# Designing a nanobody against the RteC protein

A phenylalanine near the start of a helix marks this site on the RteC protein from Dysgonomonas. Further along the helix, nonpolar side chains lie among lysines, an arginine and an aspartate.

Target sequence: MYCQKAIVVIGIELSLLEKHFCHPERFIKEQTLKSNLYVIPRSKDLGIVALVEIAESLFLSKGILNSEGKPASRKQIANIFELMFNVSFGDIYKKADEIYRRKPFNLTKALDALKFLLSKESRRRDEL

Starting nanobody: QVQLVESGGGLVQPGGSLRLSCAASGSDFDVPIMGWYRQAPGKQRELVAHINYEGRTDYADSVKGRFTISRDNAKNTVYLQMNSLKPEDTAVYYCNEPPLFYDFDDDDYDEEYFSWGQGTQVTVSS

All structures and effects described here come from computation, not experiment. Numbering is sequential along each chain and follows no antibody scheme. Each round alters the best design so far, and its replacements are discarded unless said to be kept.

## Round 1: Tyr53→Ala and Phe104→Trp

This variant of the binder is predicted to keep its affinity. In CDR2, alanine gives up the tyrosine's contact with target Phe116. In CDR3, tryptophan leaves target Phe105 and only grazes target Asn106 and Lys109. Binder Arg56 also loses its salt bridge to target Asp112. The contacts do not explain why these losses are tolerated.

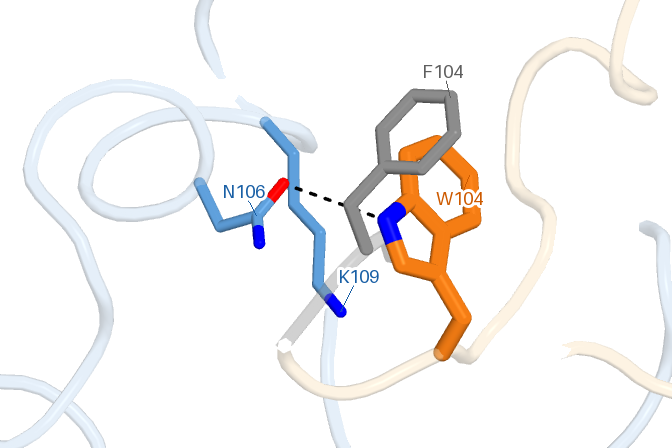
Phe104→Trp near target Asn106 and Lys109, with the old binder laid onto the new pose; old side chains are gray, new ones orange and target residues blue. In every panel, a dashed line is a polar contact in that particular model; the text follows the consensus of the predictions, so the two can differ.

## Round 2: Ile51→Trp, Thr57→Phe and Tyr113→Arg

For this binder, predicted association is strongly disfavored relative to the best design so far. No reliable pose emerges. The two CDR2 residues originally just brush target Phe105, and large rings may distort their loop. In CDR3, arginine could repel target Lys44, on which the tyrosine rests.

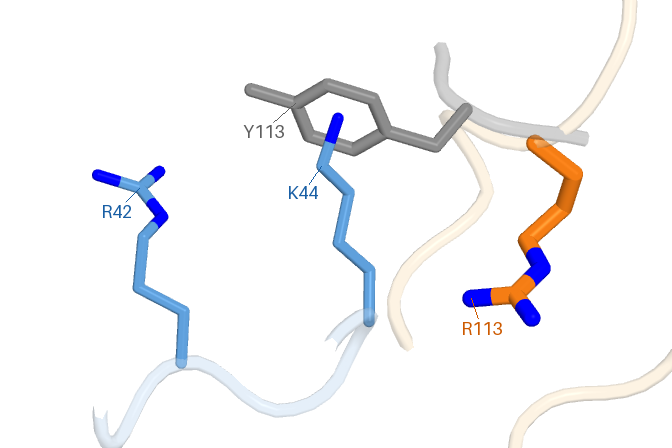
Tyr113→Arg near target Arg42 and Lys44, with the variant laid onto the earlier pose.

## Round 3: Arg56→Tyr and Asp105→Asn

This variant should, by prediction, bind less tightly than the best design so far. Its placement is uncertain. Tyrosine cannot reproduce the arginine's salt bridge to target Asp112. The aspartate hydrogen-bonds to target Asn106 and the backbone of target Lys103, and neutral asparagine may suit this basic region less well.

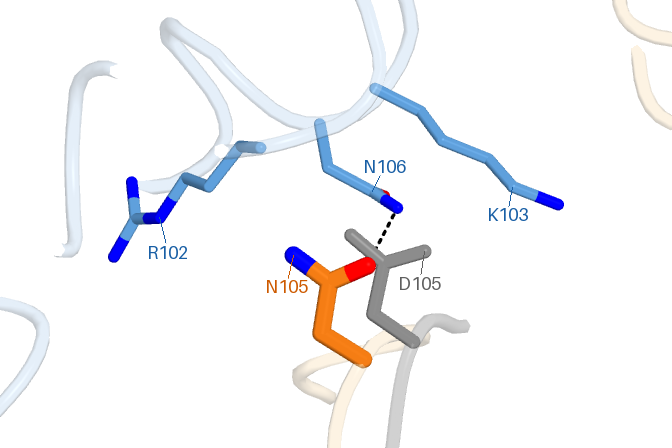
Asp105→Asn near target Arg102, Lys103 and Asn106.

## Round 4: Phe101→Ile and Asp103→Gln

The variant is predicted to retain its affinity. In CDR3, isoleucine preserves the ring's contacts with target Asp45, Leu46 and Ala110 but not Ala113, while glutamine forfeits a salt bridge to target Lys109. The binder shifts, and new contacts, including a backbone hydrogen bond from its Asp30 to target Lys120, may compensate.

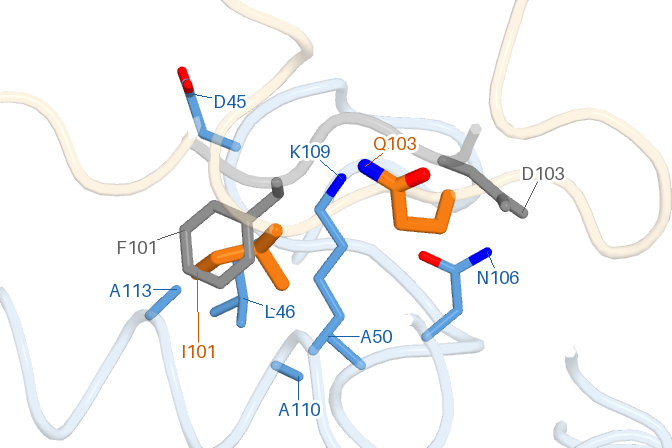
Phe101→Ile and Asp103→Gln near target Asp45, Leu46, Lys109, Ala110 and Ala113.

## Round 5: Glu54→Asp and Tyr113→Asp

With these replacements, modelled association is favored over the best design so far, and both are kept. The shorter acid at position 54 retains the salt bridge to target Lys115 without the glutamate's close approach to target Asp112. The new Asp113 adds a salt bridge to target Lys44. Better charge matching at either place could account for the gain.

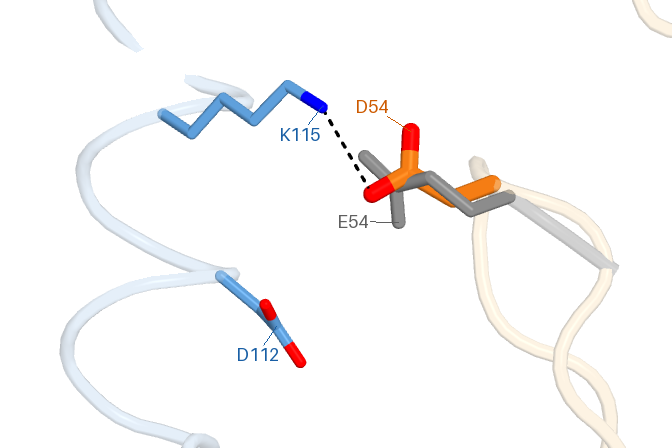
Glu54→Asp beside target Asp112 and Lys115.

## Round 6: Arg56→Gln and Leu100→Arg

This variant is expected to bind far less tightly than the best design so far. It finds no dependable pose. Glutamine lacks the charge to pair with target Asp112, and arginine brings a charge to where the CDR3 leucine covers target Ala113 and Leu117, a probably costly mismatch.

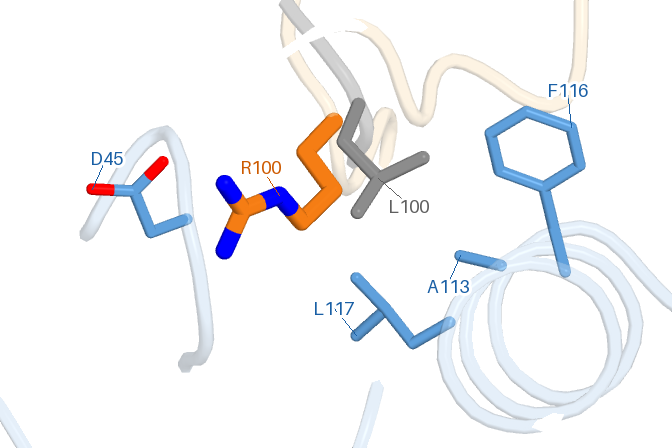
Leu100→Arg near target Asp45, Ala113, Phe116 and Leu117.

## Round 7: Ile51→Thr and Asp54→Ser

The variant loses predicted affinity. Threonine, like isoleucine, only skims target Phe105, but serine abandons the salt bridge to target Lys115. Binder Asp30 and Tyr53 also disengage from target Arg123. A new salt bridge between binder Asp105 and target Lys103 apparently cannot offset this.

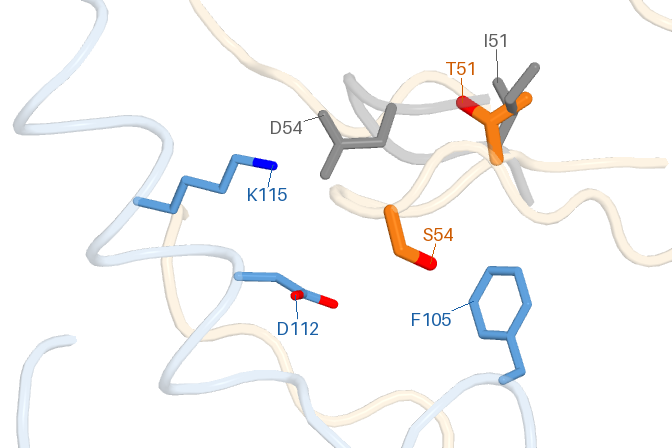
Ile51→Thr and Asp54→Ser near target Phe105, Asp112 and Lys115.

## Round 8: Asp30→Thr, Tyr53→His and Tyr102→Lys

For this binder, computed association is disfavored relative to the best design so far. In CDR1, threonine turns the salt bridge with target Arg123 into a hydrogen bond. Histidine loses the tyrosine's contacts with target Phe116 and Arg123. Position 102 stays peripheral, although its lysine adds positive charge near target Lys44 and Lys109. Any of these could contribute.

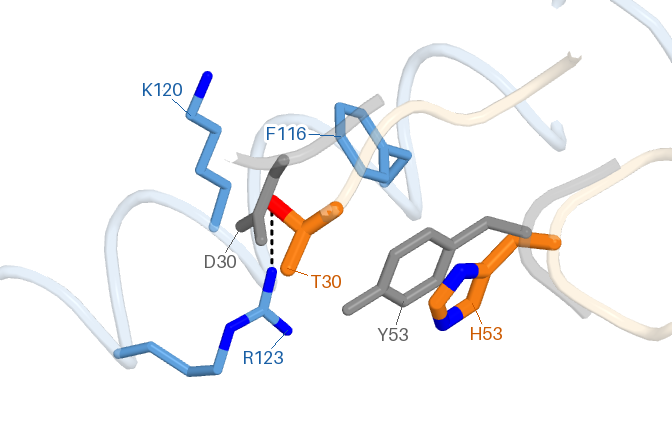
Asp30→Thr and Tyr53→His near target Phe116, Lys120 and Arg123.

## Round 9: Pro32→Leu, Ile33→Tyr and Tyr102→His

This variant is expected to bind more tightly than the best design so far, and all three replacements are kept. In CDR1, leucine extends the proline's contact with target Phe116 to Ala113, and tyrosine lies against target Phe105, which isoleucine scarcely reaches. His102 remains at the margin. Fuller coverage of nonpolar surface is a plausible cause.

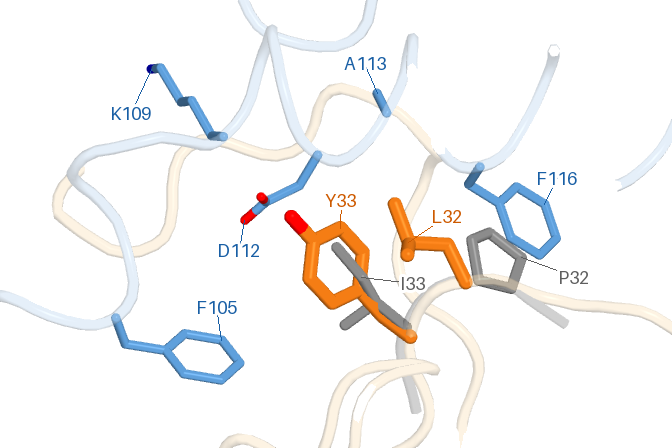
Pro32→Leu and Ile33→Tyr near target Phe105, Ala113 and Phe116.

## Round 10: Asp28→Val and Tyr53→Leu

The variant loses much of its predicted affinity. Valine removes a CDR1 salt bridge to target Lys120, and leucine keeps the tyrosine's contact with target Phe116 but not Arg123. Binder Asp30 and Asp105 also lose hydrogen bonds. Since alanine at position 53 is tolerated in round 1, suspicion leans toward the missing acid.

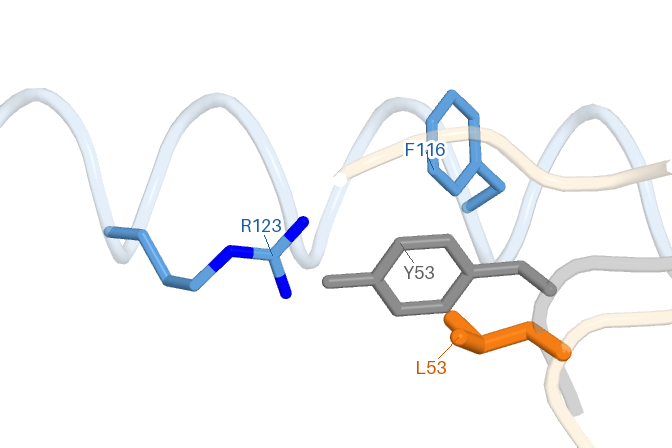
Tyr53→Leu near target Phe116 and Arg123.

## Round 11: Val31→Thr, Leu100→Ile and Asp103→Pro

With these replacements, predicted association is disfavored relative to the best design so far. Position 31 still only brushes target Phe116, while isoleucine adds that ring to the leucine's contacts. Proline touches target Ser43 but gives up the aspartate's bonds to target Asn106 and Lys109. Glutamine is tolerated here in round 4, so proline's backbone constraint may matter more than the lost charge.

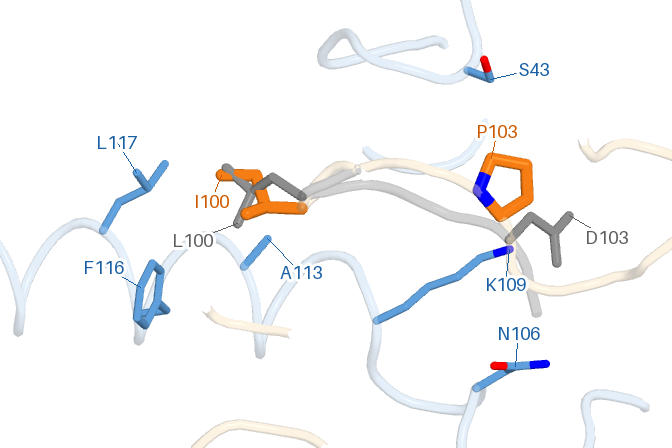
Leu100→Ile and Asp103→Pro near target Ser43, Asn106, Lys109, Ala113, Phe116 and Leu117.

## Round 12: Asp28→Leu and Ile51→Phe

This variant should, by prediction, bind far less tightly than the best design so far. The model cannot place it reliably. Leucine cannot form the aspartate's salt bridge to target Lys120, and phenylalanine may crowd a CDR2 position that hardly meets the target.

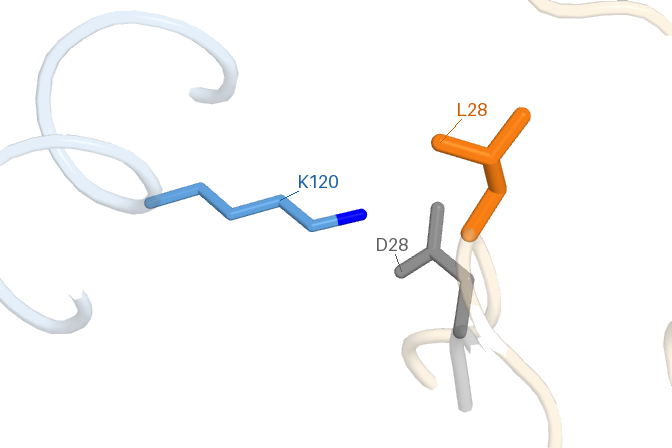
Asp28→Leu near target Lys120, with the variant laid onto the earlier pose.

## Round 13: His50→Val and Leu100→Ile

The variant gains predicted affinity, and both replacements are kept. Valine takes over the histidine's contact with target Phe105, and isoleucine covers target Ala113 and Leu117 as leucine does. These branched, nonpolar side chains may fit better, though the contacts reveal no clear gain. Binder Asp28 even loses its salt bridge to target Lys120, so that bond appears dispensable.

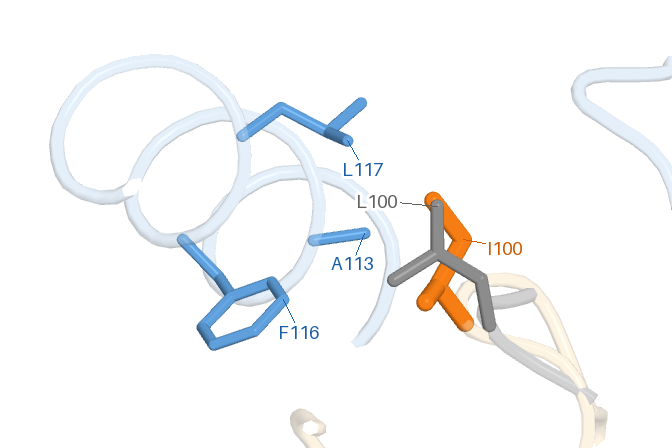
Leu100→Ile beside target Ala113, Phe116 and Leu117.

## Round 14: Pro99→Gln, Asp105→Gln and Asp110→Tyr

For this binder, modelled association is disfavored relative to the best design so far. Positions 99 and 110 of CDR3 make little or no contact before or after. Gln105 loses the aspartate's hydrogen bonds to target Lys103 and Asn106. The pose shifts and binder Phe101 leaves target Leu46 and Ala113, suggesting that the loop has lost an anchor.

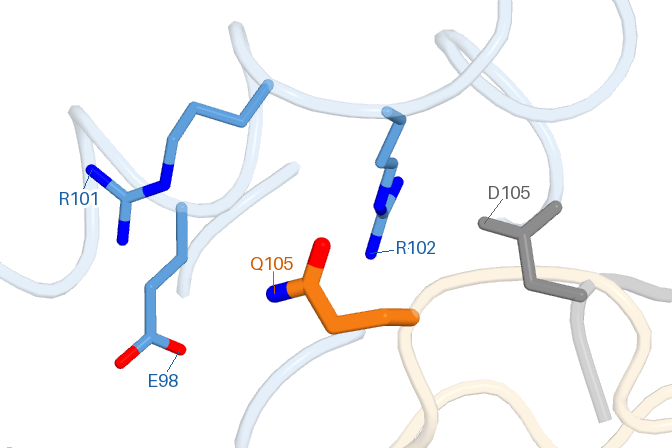
Asp105→Gln near target Glu98, Arg101 and Arg102, with the old binder laid onto the new pose.

## Round 15: Leu32→Tyr and Asp54→Ser

This variant is expected to bind far less tightly than the best design so far. Tyrosine retains the leucine's contacts and also reaches target Asp112, perhaps crowding the helix. Serine again removes the salt bridge to target Lys115, and CDR3 loses hydrogen bonds to target Asn106.

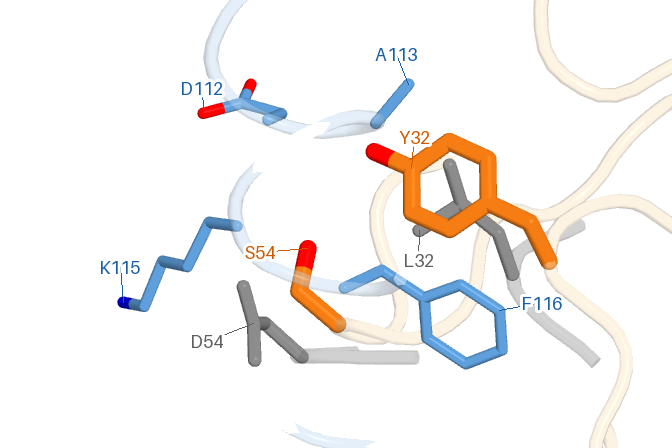
Leu32→Tyr and Asp54→Ser near target Asp112, Ala113, Lys115 and Phe116.

## Round 16: Val31→Arg, Thr57→Ser and Ile100→Phe

The variant suffers a large loss of predicted affinity. Positions 31 and 57 keep their glancing contacts with target Phe116 and Phe105, respectively. Phenylalanine touches target Ala113 but, unlike isoleucine, misses Leu117, suggesting that a flat ring fits this patch poorly.

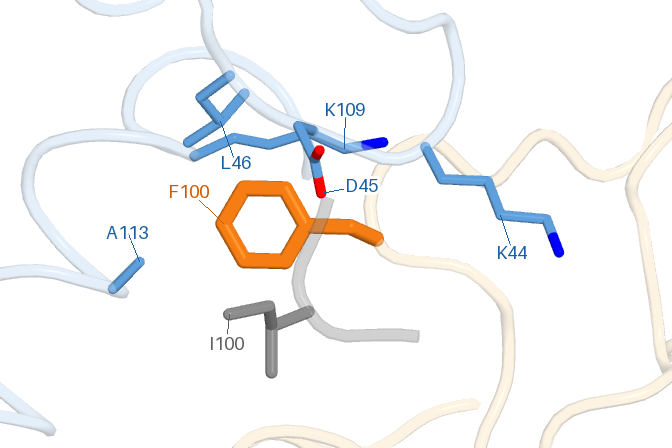
Ile100→Phe near target Asp45, Leu46 and Ala113, with the old binder laid onto the new pose.

## Round 17: Arg56→Lys and Ile100→Val

With these replacements, computed association is strongly disfavored relative to the best design so far. Lysine stays against target Phe105 but, despite its charge, loses the salt bridge to target Asp112. Valine no longer reaches target Leu117, and neighboring CDR3 contacts rearrange. Even conservative replacements seem to sacrifice useful reach.

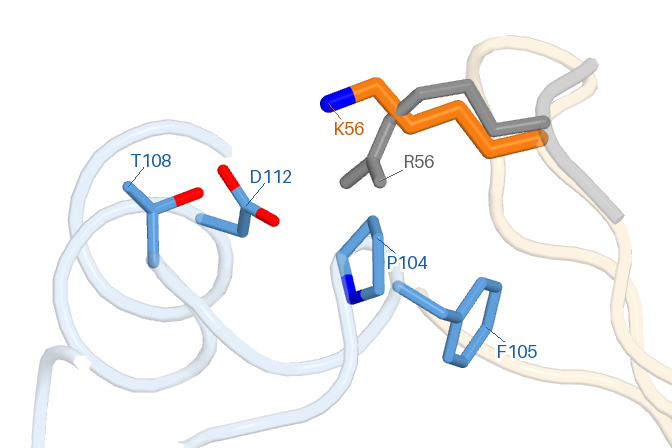
Arg56→Lys near target Phe105 and Asp112.

## Round 18: Val50→Ala, Arg56→Asn and Asp110→Glu

This variant should, by prediction, bind far less tightly than the best design so far. No trustworthy pose is found. Alanine and asparagine shorten side chains that cover target Phe105, and asparagine cannot form a salt bridge to target Asp112. Position 110 has no steady contact to lose, so the CDR2 replacements are the likelier cause.

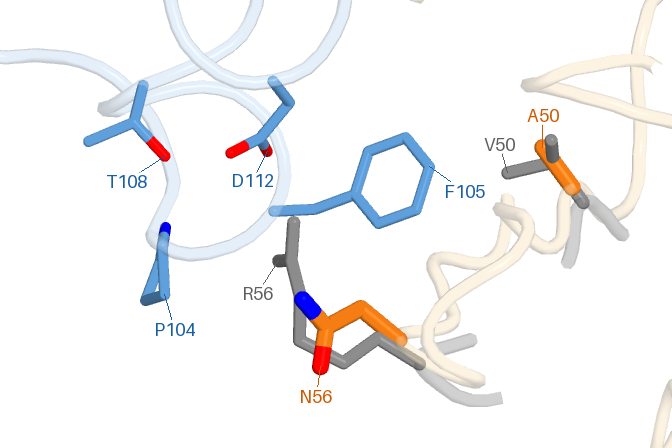
Val50→Ala and Arg56→Asn near target Pro104, Phe105 and Asp112.

## What the target wants from a binder

The best design overall comes from round 13 and carries Pro32→Leu, Ile33→Tyr, His50→Val, Glu54→Asp, Leu100→Ile, Tyr102→His and Tyr113→Asp. It is predicted to bind far better than the start, with moderate confidence in the modelled interface.

Final nanobody: QVQLVESGGGLVQPGGSLRLSCAASGSDFDVLYMGWYRQAPGKQRELVAVINYDGRTDYADSVKGRFTISRDNAKNTVYLQMNSLKPEDTAVYYCNEPPIFHDFDDDDYDEEDFSWGQGTQVTVSS

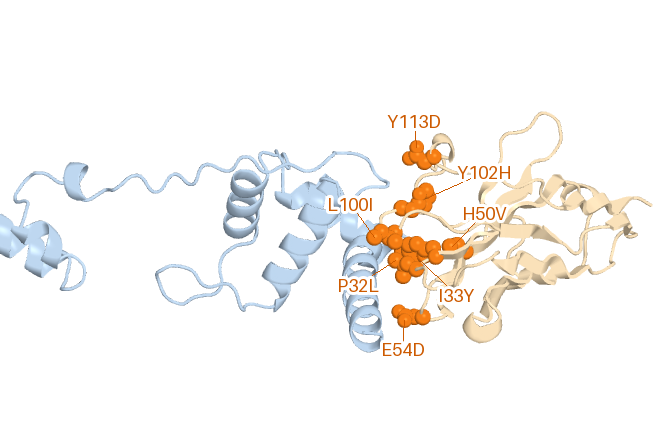
The final complex, with the target pale blue, the binder pale orange and side chains that differ from the start as orange spheres.

Every round combines replacements, so preferences at single positions are inferences. The predictions favor covering two nonpolar patches. Target Phe105 is surrounded by binder Tyr33, Val50, Arg56, Asp58 and Phe104. Target Ala113, Phe116 and Leu117 suit medium aliphatic side chains at binder positions 32 and 100, flanked by Tyr53 and Phe101.

Around these patches, the predictions favor matched charges. Binder Arg56 pairs with target Asp112, and aspartates at binder positions 30, 54, 103 and 113 pair with target Arg123, Lys115, Lys109 and Lys44, respectively. Binder Asp105 supplies hydrogen bonds to target Lys103 and Asn106.

They disfavor variants that replace binder Arg56 or Asp105, put serine at position 54, or put a nonpolar residue at position 28. Also best avoided are large rings at binder positions 32, 51 and 57, proline at 103, and a charged, aromatic or shortened side chain at 100.